User: What is the target, and where does the binder sit?

Reply: It is a gammaproteobacterial protein containing an (S)-ureidoglycine aminohydrolase cupin domain. The site is a face of strands bordered by loops and a short helix.

User: Here are the sequences.

Target: MPVTIDKVVAFSHHPLAPTASEPPPERRFEGTPKQGTANYFTDSTRQLDAGFWESEPGKWHAVSERNEFCYILEGHVRIADEQGNSKDFRKGDAFMIPYGFKGTWQILEFTKKYYVIFVPESR

Starting binder, a 68-residue minibinder: MAHLTEYEKRQLKLARKLQKQLKKAEKAGADDDVIDDIKQKMSDLRVIVVHNDAGKDVRREIYRILDQ

A model of the two together, with the target as the first chain:
């Protein structure tokens, strides 16, 4: 069967209701942020996912076992490494979190992003 | 899976719950929108456990449960 236009996924035309979650308690530094995830696409190998994410303000530790592209639709994110050096990202900014990054995510304002995640096949 | 965190235990339980809900709804002949809603939550859970750094073995087991 050919892959035609009906298989092209538009995130904004039919918004999905996000599924609620929160960072694991053992990784939280600040707040109890409610997070939302709406995954729009998973490829046939199940290694690539693309979708929507949102979060209330908060701060948590992360060890990235994925490569993740992020595009900030709204809000303010601060990403810091274990030495405390950081970068801030706001509406219209795009960034990649490479596999293996260790540090913190801080959400300073209610934030919305699109993401693409690649999880290398586990062997 | 020895040494699961309480968070990881909760994610496994949720995966099993969603799979059970899906099978029940399919057996009952539920409307497509009900089936699709359950499937969407299962898809979201796959990403949630990656975003929240569930351990590799836990993620693999969650995926196995969801794909049953």
């Amino acid at each position: 069967m050919p892959v035609t236009i009906d298989k092209v996924v538009a995130f904004s035309h039919h918004p999905l209701a996000p599924t609620a979650s929160e960072p694991p308690p053992e990784r939280r530094f600040e707040g109890t942020p409610k997070q939302g995830t709406a995954n729009y696409f998973t490829d046939s190998t199940r290694q690539l996912d693309a979708g929507f994410w949102e979060s209330e303000p908060g701060k948590w530790h992360a060890v990235s076992e994925r490569n993740e592209f992020c595009y900030i639709l709204e809000g303010h994110v601060r990403i810091a490494d274990e030495q405390g050096n950081s970068k801030d990202f706001r509406k219209g900014d795009a960034f990649m979190i490479p596999y293996g990054f260790k540090g913190t995510w801080q959400i300073l304002e209610f934030t919305k992003k699109y993401y693409v995640i690649f999880v290398p096949e586990s062997r | 899976m020895a040494h699961l965190t309480e968070y990881e235990k909760r994610q496994l339980k949720l995966a099993r719950k969603l799979q059970k809900q899906l099978k029940k709804a399919e057996k009952a002949g539920a409307d497509d929108d009900v089936i699709d809603d359950i499937k969407q939550k299962m898809s979201d859970l796959r990403v949630i456990v990656v975003h929240n750094d569930a351990g590799k073995d836990v993620r693999r087991e969650i995926y196995r449960i969801l794909d049953q």

How are swaps judged?

Reply: Each round is compared with the template, the best design so far. All structures and binding changes are computed, with nothing measured in a lab.

User: Binder Asp44, on helix 2, hydrogen-bonds to target Thr19 and the Asn39 backbone; Asp67, on helix 3, salt-bridges target Arg46. Is Asp44Glu/Asp67Val predicted to bind better?

Reply: No, far worse. Glu44 keeps those bonds and also presses on target Thr37 and Ala38, while Val67 only rests against Arg46. Crowding by the longer side chain or the lost salt bridge could be responsible.

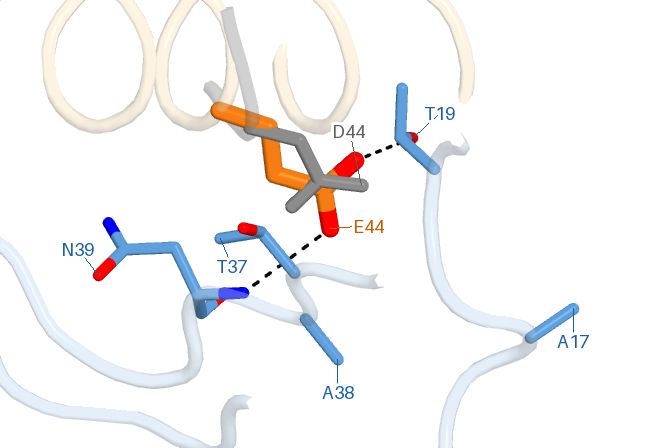
Asp44Glu near target Thr19 and Asn39, with the old side chain gray, the new one orange and target residues blue. Only one of the repeated predictions is pictured each time, with dashes for its possible hydrogen bonds; a bond that most other predictions lack is treated as absent in the text.

User: Binder Arg10, on helix 1, grazes target Pro25; Arg59, on helix 3, salt-bridges Glu65. What happens with Arg10Asn/Arg59Tyr?

Reply: Binding probably stays level. Asn10 has no stable partner, and Tyr59 lies against target Val119. The salt bridge seems dispensable.

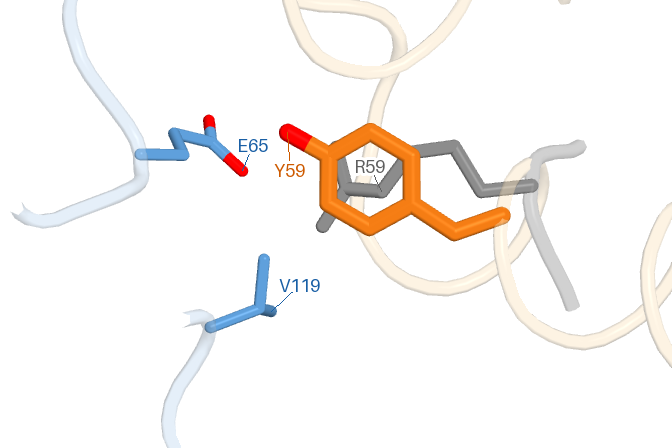
Arg59Tyr with target Glu65 and Val119.

User: Binder Tyr7, on helix 1, rests on target Pro24; Arg60 brushes Ser122. What is the impact of Tyr7Leu/Arg60Trp?

Reply: Predicted binding strength is essentially unaffected. Leu7 still covers the proline, apparently an adequate nonpolar substitute here, and Trp60 makes no lasting contact.

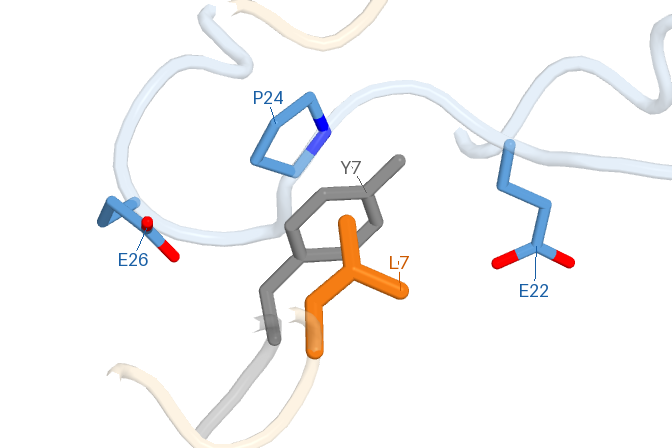
Tyr7Leu beside target Pro24.

User: On helix 2, binder Val47 sits against target Thr37, Asn39, Asp49 and Tyr115, and Ile48 against Thr19, Ser21 and Thr37. What does Val47Thr/Ile48Tyr do to affinity?

Reply: Predicted affinity falls sharply, and the binder cannot be placed reliably. A hydroxyl at 47 or a large ring at 48 may spoil a close nonpolar fit.

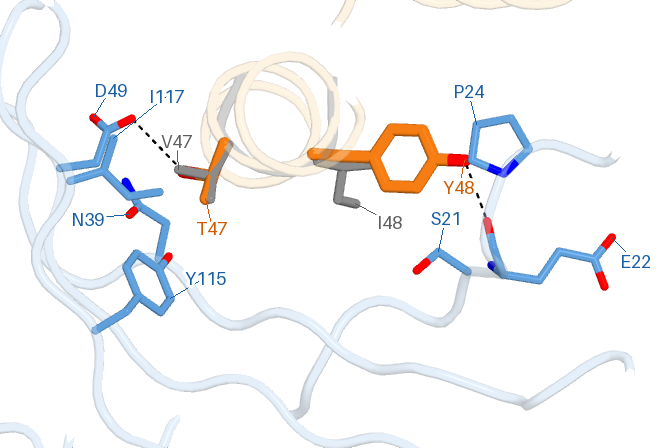
Val47Thr/Ile48Tyr with target Ser21, Asn39 and Tyr115.

User: Binder Tyr7 touches target Pro24, and Asp44 bonds to Thr19 and Asn39. Does Tyr7Trp/Asp44Asn at least match the template?

Reply: Yes, it is predicted to surpass it and becomes the template. Trp7 keeps Pro24 and hydrogen-bonds to the target Glu22 backbone. Asn44 adds a bond to the Thr37 backbone. Both the indole and the amide can donate hydrogen bonds to backbone carbonyls, so either swap may contribute.

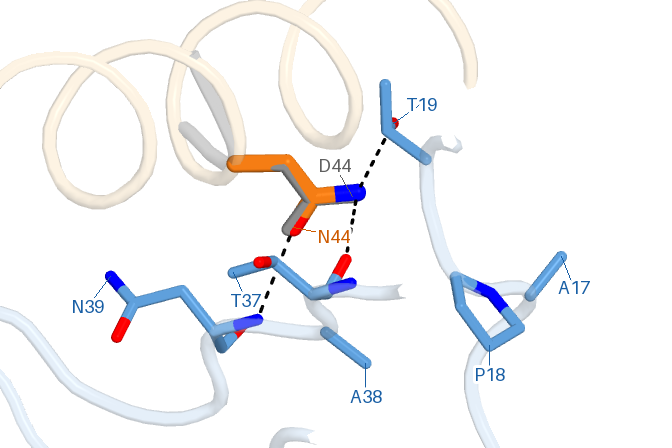
Asp44Asn among target Thr19, Thr37 and Asn39.

User: Binder Asn44 bonds to target Thr19, Thr37 and Asn39; Arg59 now only skims Val119 and Arg123. What is the expected effect of Asn44Leu/Arg59Ile?

Reply: It is expected to diminish binding greatly. Ile59 meets target Glu65. Leu44 touches Thr19 and Thr37 but cannot hydrogen-bond to them, the likelier cause, since changing Arg59 is tolerated in round 2.

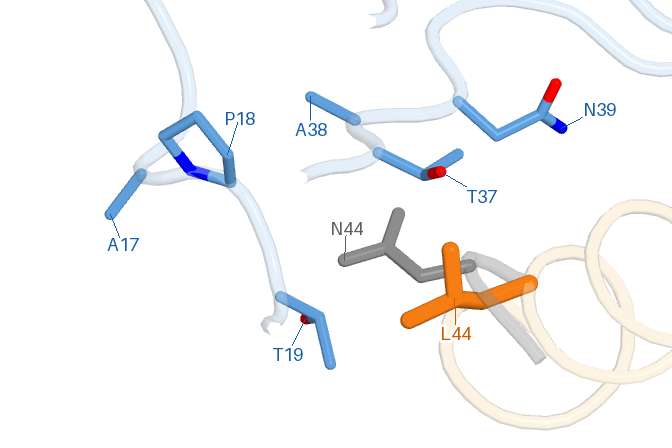
Asn44Leu among target Thr19, Thr37 and Asn39.

User: On helix 2, binder Arg46 salt-bridges target Asp49 and bonds to the backbone of the target's own Arg46. Binder His51 contacts Trp53, Tyr115 and Ile117 and hydrogen-bonds to Glu68. Is Arg46Gln/His51Arg the better binder?

Reply: No, it is predicted to be comparable. Gln46 hydrogen-bonds to target Thr42 and Asp49. Arg51 keeps Trp53 and Tyr115 and bonds to Thr37 and Arg66, but approaches positively charged Lys113. Gains and losses may cancel.

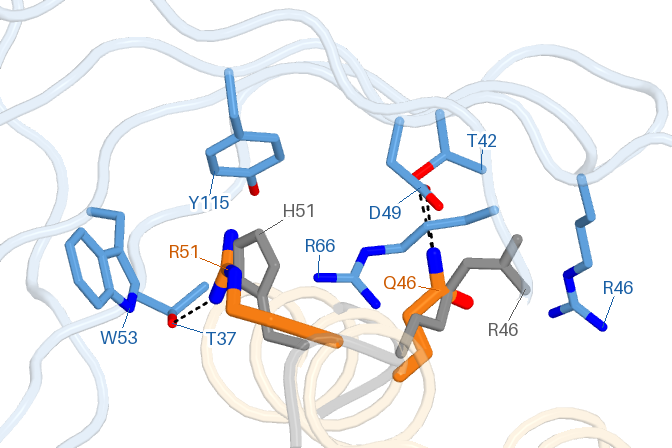
Arg46Gln/His51Arg with target Thr42, Asp49, Trp53 and Tyr115.

User: Binder His51 lies against target Trp53 and Tyr115. Asp53, in the following binder loop, salt-bridges Arg27 and Arg66 and bonds to the Val63 backbone. What happens with His51Ile/Asp53Gly?

Reply: Binding probably holds level. Ile51 contacts target Arg66 and Ile117, and Gly53 bonds to Arg27 through its backbone. The contacts do not explain why losing the salt bridges costs so little.

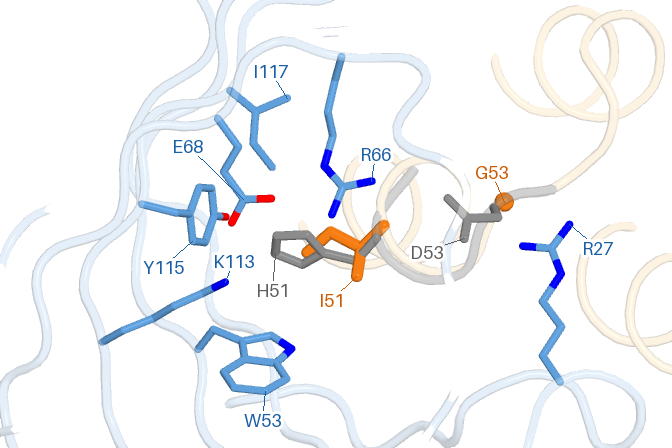
His51Ile/Asp53Gly with target Arg27, Arg66 and Ile117.

User: Binder Ile48 covers target Thr19, Ser21 and Thr37, and His51 bonds to Glu68. What is the impact of Ile48Gln/His51Trp?

Reply: Predicted binding strength decreases greatly. Gln48 hardly reaches target Ser21 and Thr37. Trp51 contacts Thr37, Trp53 and Tyr115, without the Glu68 bond. Since other residues are tolerated at 51, losing Ile48's packing is a plausible cause, though tryptophan's bulk could also hurt.

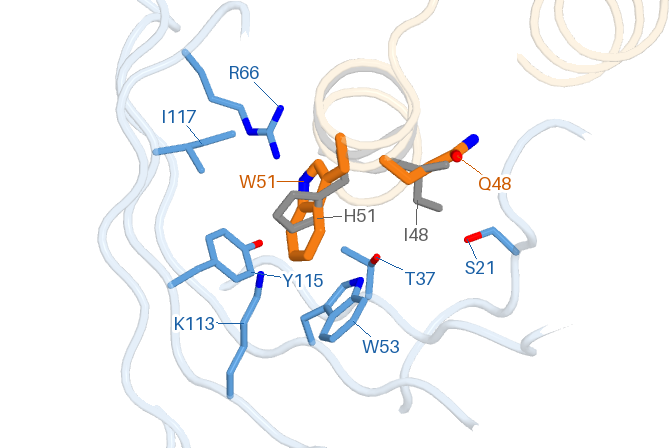
Ile48Gln/His51Trp with target Ser21, Thr37, Trp53 and Tyr115.

User: Near the end of helix 2, binder Val50 touches target Arg66 and Val119; Asn52 touches Pro24 and bonds to Gln35. What does Val50Ala/Asn52Ser do to affinity?

Reply: Modelled affinity holds steady. Ala50 loses the packing but retains a backbone bond to target Arg66. Ser52 keeps Pro24 and gains a backbone bond to Arg27, perhaps compensating.

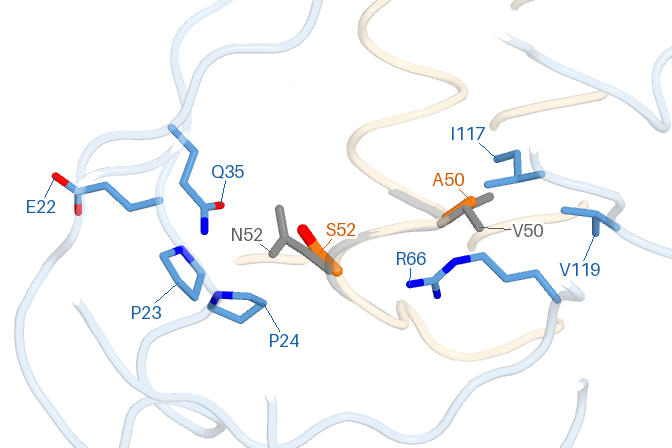
Val50Ala/Asn52Ser with target Pro24, Gln35, Arg66 and Val119.

User: On helix 3, binder Lys56 and Tyr63 lightly touch target Glu65 and Asp49, respectively. Is Lys56Tyr/Tyr63Gln at least as good as the template?

Reply: Yes, it is predicted to match it, so the template stays. Tyr56 grazes target Ser122, and Gln63 leans on target Arg46. Both positions look peripheral.

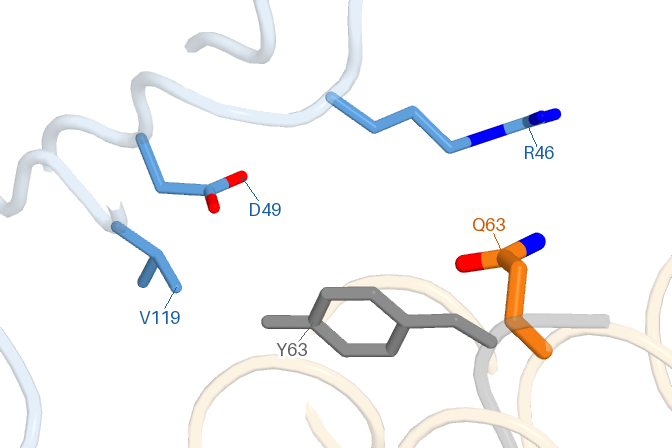
Tyr63Gln with target Arg46 and Asp49.

User: Binder Lys41, on helix 2, brushes target Thr19, which Asn44 bonds to along with Thr37 and Asn39. What is expected of Lys41Arg/Asn44Phe?

Reply: Much weaker binding is expected. Arg41 finds no regular partner. Phe44 lies on target Thr19 and Thr37 without hydrogen bonds, and binder Gln40 loses its hold on Leu16 and Asn39. The ring probably fits poorly in this polar spot.

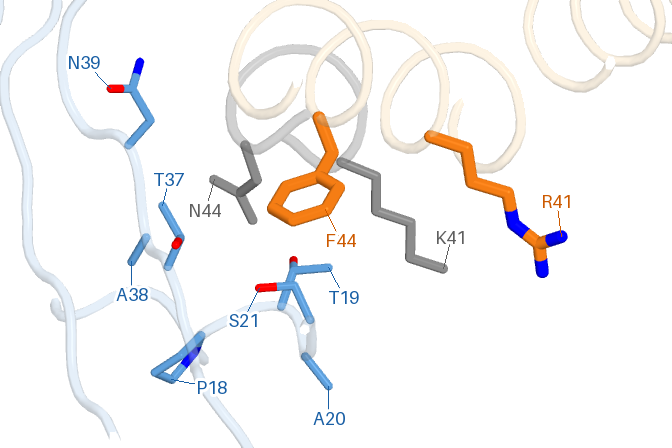
Lys41Arg/Asn44Phe with target Thr19, Thr37 and Asn39.

User: Binder Val50 contacts target Arg66 and Val119, and Asn52 contacts Pro24 and Gln35. Is Val50Ile/Asn52Gly predicted to bind better?

Reply: Yes, predicted better, and it becomes the template. Ile50 keeps valine's contacts and reaches target Ile117. Gly52 only skims Pro24 and Arg27, while binder Trp7 gains Pro25. Fuller nonpolar packing or glycine's freedom at the helix end could explain it; the swaps are not tested separately.

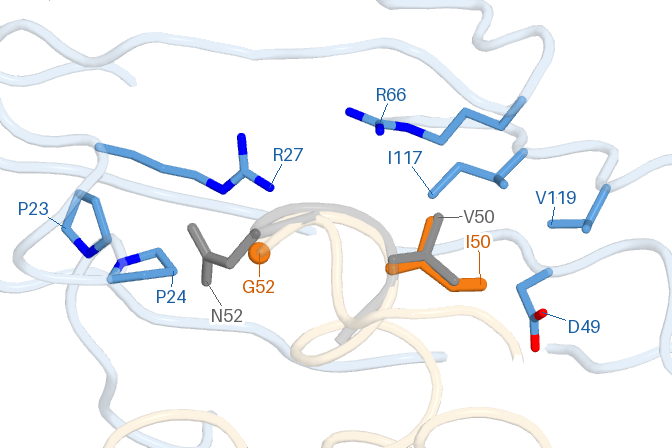
Val50Ile/Asn52Gly with target Pro24, Arg66, Ile117 and Val119.

User: Binder His51 contacts target Trp53, Tyr115, Ile117 and Glu68; Asp53 pairs with Arg27 and Arg66. What happens with His51Thr/Asp53Asn?

Reply: Binding probably deteriorates. Thr51 touches only target Arg66, and neutral Asn53 keeps Arg27 and Val63 without salt bridges. Binder Ile50 also loses Ile117 and its bond to Arg66. Round 8 tolerates losing the charge, so this wider loosening may matter more.

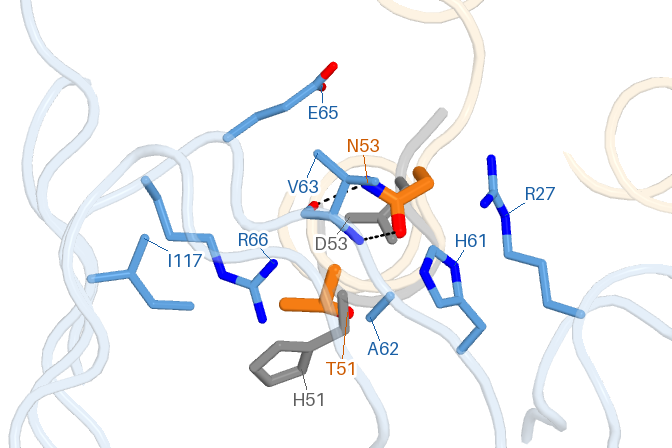
His51Thr/Asp53Asn with target Arg27, Val63, Arg66 and Ile117.

User: Binder Ser43, on helix 2, hydrogen-bonds to target Asn39, and Asp53 bridges Arg27 and Arg66. What is the impact of Ser43Ile/Asp53Glu?

Reply: Computed binding strength decreases. Ile43 touches target Asn39 without bonding. Glu53 pairs with Arg27 but not Arg66, and binder Ile50 loses Arg66 too. Either the missing hydroxyl or the longer acid may be responsible.

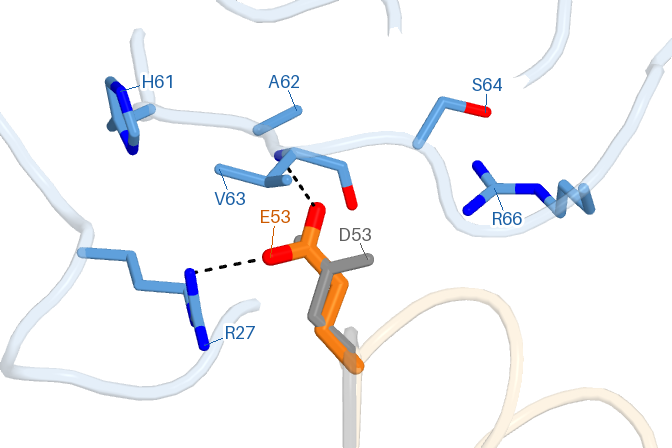
Asp53Glu with target Arg27, Val63 and Arg66.

User: Binder Trp7 covers target Pro24 and Pro25 and bonds to Glu22. Asn44 now bonds to Ala17 as well as Thr19, Thr37 and Asn39. What does Trp7Leu/Asn44Phe do to affinity?

Reply: Predicted affinity falls steeply, and the binder shifts position. Leu7 has no stable contact, and Phe44 lies on target Thr19 and Ser21. Phe44 also features in round 12's large drop, making it the main suspect.

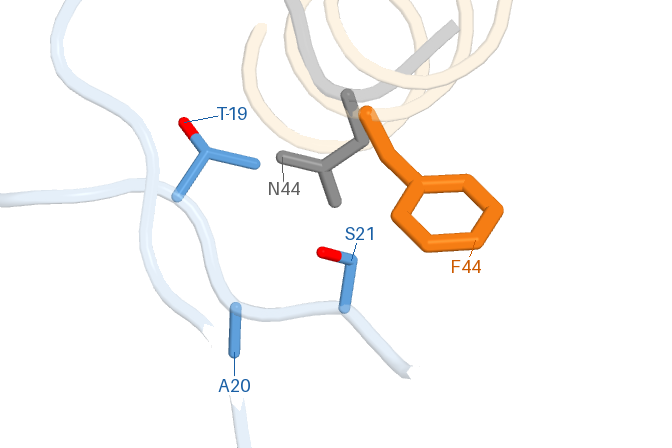
Asn44Phe near target Thr19 and Ser21, with the old binder laid onto the new pose.

User: Binder Trp7 contacts target Glu22, Pro24 and Pro25; Arg60 grazes Arg123. Does Trp7Ile/Arg60Tyr reach the template's level?

Reply: No, it is predicted to fall short. Ile7 keeps both prolines but loses the Glu22 bond, and Tyr60 brushes target Val119 and Pro120. That bond disappears harmlessly in rounds 8 and 10, so the indole's broad surface may count too.

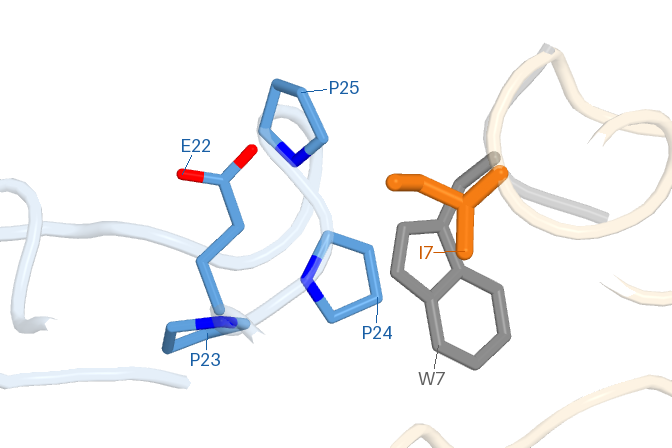
Trp7Ile with target Glu22, Pro24 and Pro25.

User: Binder Arg46 contacts target Thr42, Arg46 and Asp49, while Asp53 pairs with Arg27 and Arg66. What is the expected effect of Arg46Lys/Asp53Leu?

Reply: It is expected to diminish binding. Lys46 holds no steady contact. Leu53 rests on target Arg27, Val63 and Glu65 without polar bonds, and binder Ile50 loses Arg66 and Ile117. A bulky nonpolar group may suit this charged patch poorly, though Lys46 could share the blame.

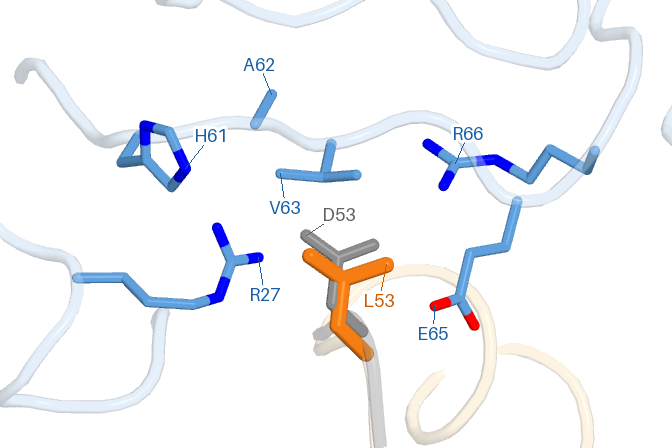
Asp53Leu with target Arg27, Val63, Glu65 and Arg66.

User: Binder Ile50 sits on target Arg66, Ile117 and Val119; Gly52 skims Pro24 and Arg27. Is Ile50Tyr/Gly52Gln the better binder?

Reply: No, predicted worse. Tyr50 keeps the backbone bond to target Arg66 but lies on Val119 and Arg123, leaving Ile117. Gln52 touches Pro24 and bonds to Gln35. The ring may be too large for isoleucine's niche, or glycine's flexibility may be missed.

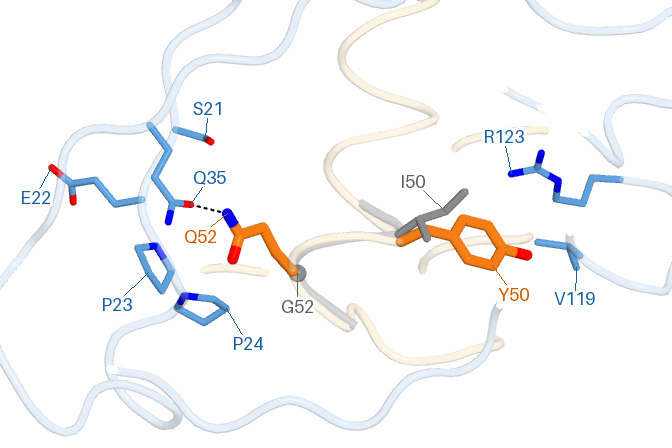
Ile50Tyr/Gly52Gln with target Pro24, Gln35, Val119 and Arg123.

User: Which design is best overall?

Reply: The round 13 template, carrying Tyr7Trp/Asp44Asn/Val50Ile/Asn52Gly. It is predicted to bind far better than the start, with a confidently modelled interface.

Its sequence: MAHLTEWEKRQLKLARKLQKQLKKAEKAGADDDVIDDIKQKMSNLRVIVIHGDAGKDVRREIYRILDQ

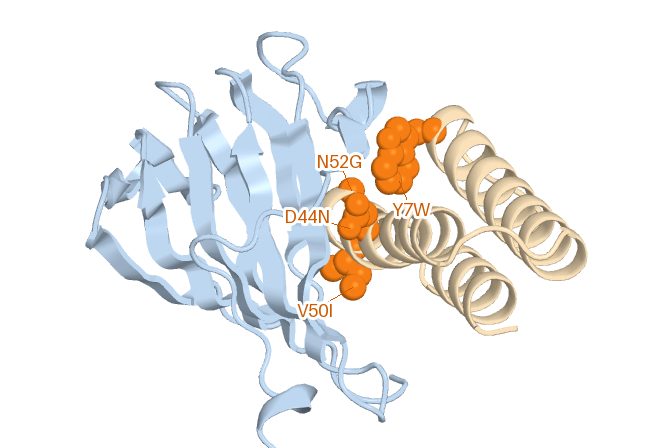
The whole final complex, with the target pale blue, the binder pale orange and side chains that differ from the start as orange spheres.

User: What does this target want from a binder?

Reply: Every round pairs swaps, so preferences at single positions are inferences. The predictions favor an interface carried by binder helix 2. Position 44 wants a short polar side chain, preferably asparagine, bonding to target Thr19 and the nearby backbone. Val47 and Ile48 supply compact nonpolar packing around target Thr37, and Ile50 reaches Ile117 and Val119, with glycine at 52 closing the helix. On helix 1, tryptophan at 7 suits the target's Pro24 and Pro25.

Binder Ser43, Arg46, His51 and Asp53 are worth keeping for their polar contacts, although Arg46Gln/His51Arg and His51Ile/Asp53Gly are tolerated on an earlier template. Binder positions 10, 56, 59, 60 and 63 seem less demanding.

The predictions most strongly disfavor designs with a longer or nonpolar residue at 44, or with Val47 and Ile48's packing disturbed. They also count against tyrosine at 50 paired with glutamine at 52, and against asparagine, glutamate or leucine at 53 in the combinations tried.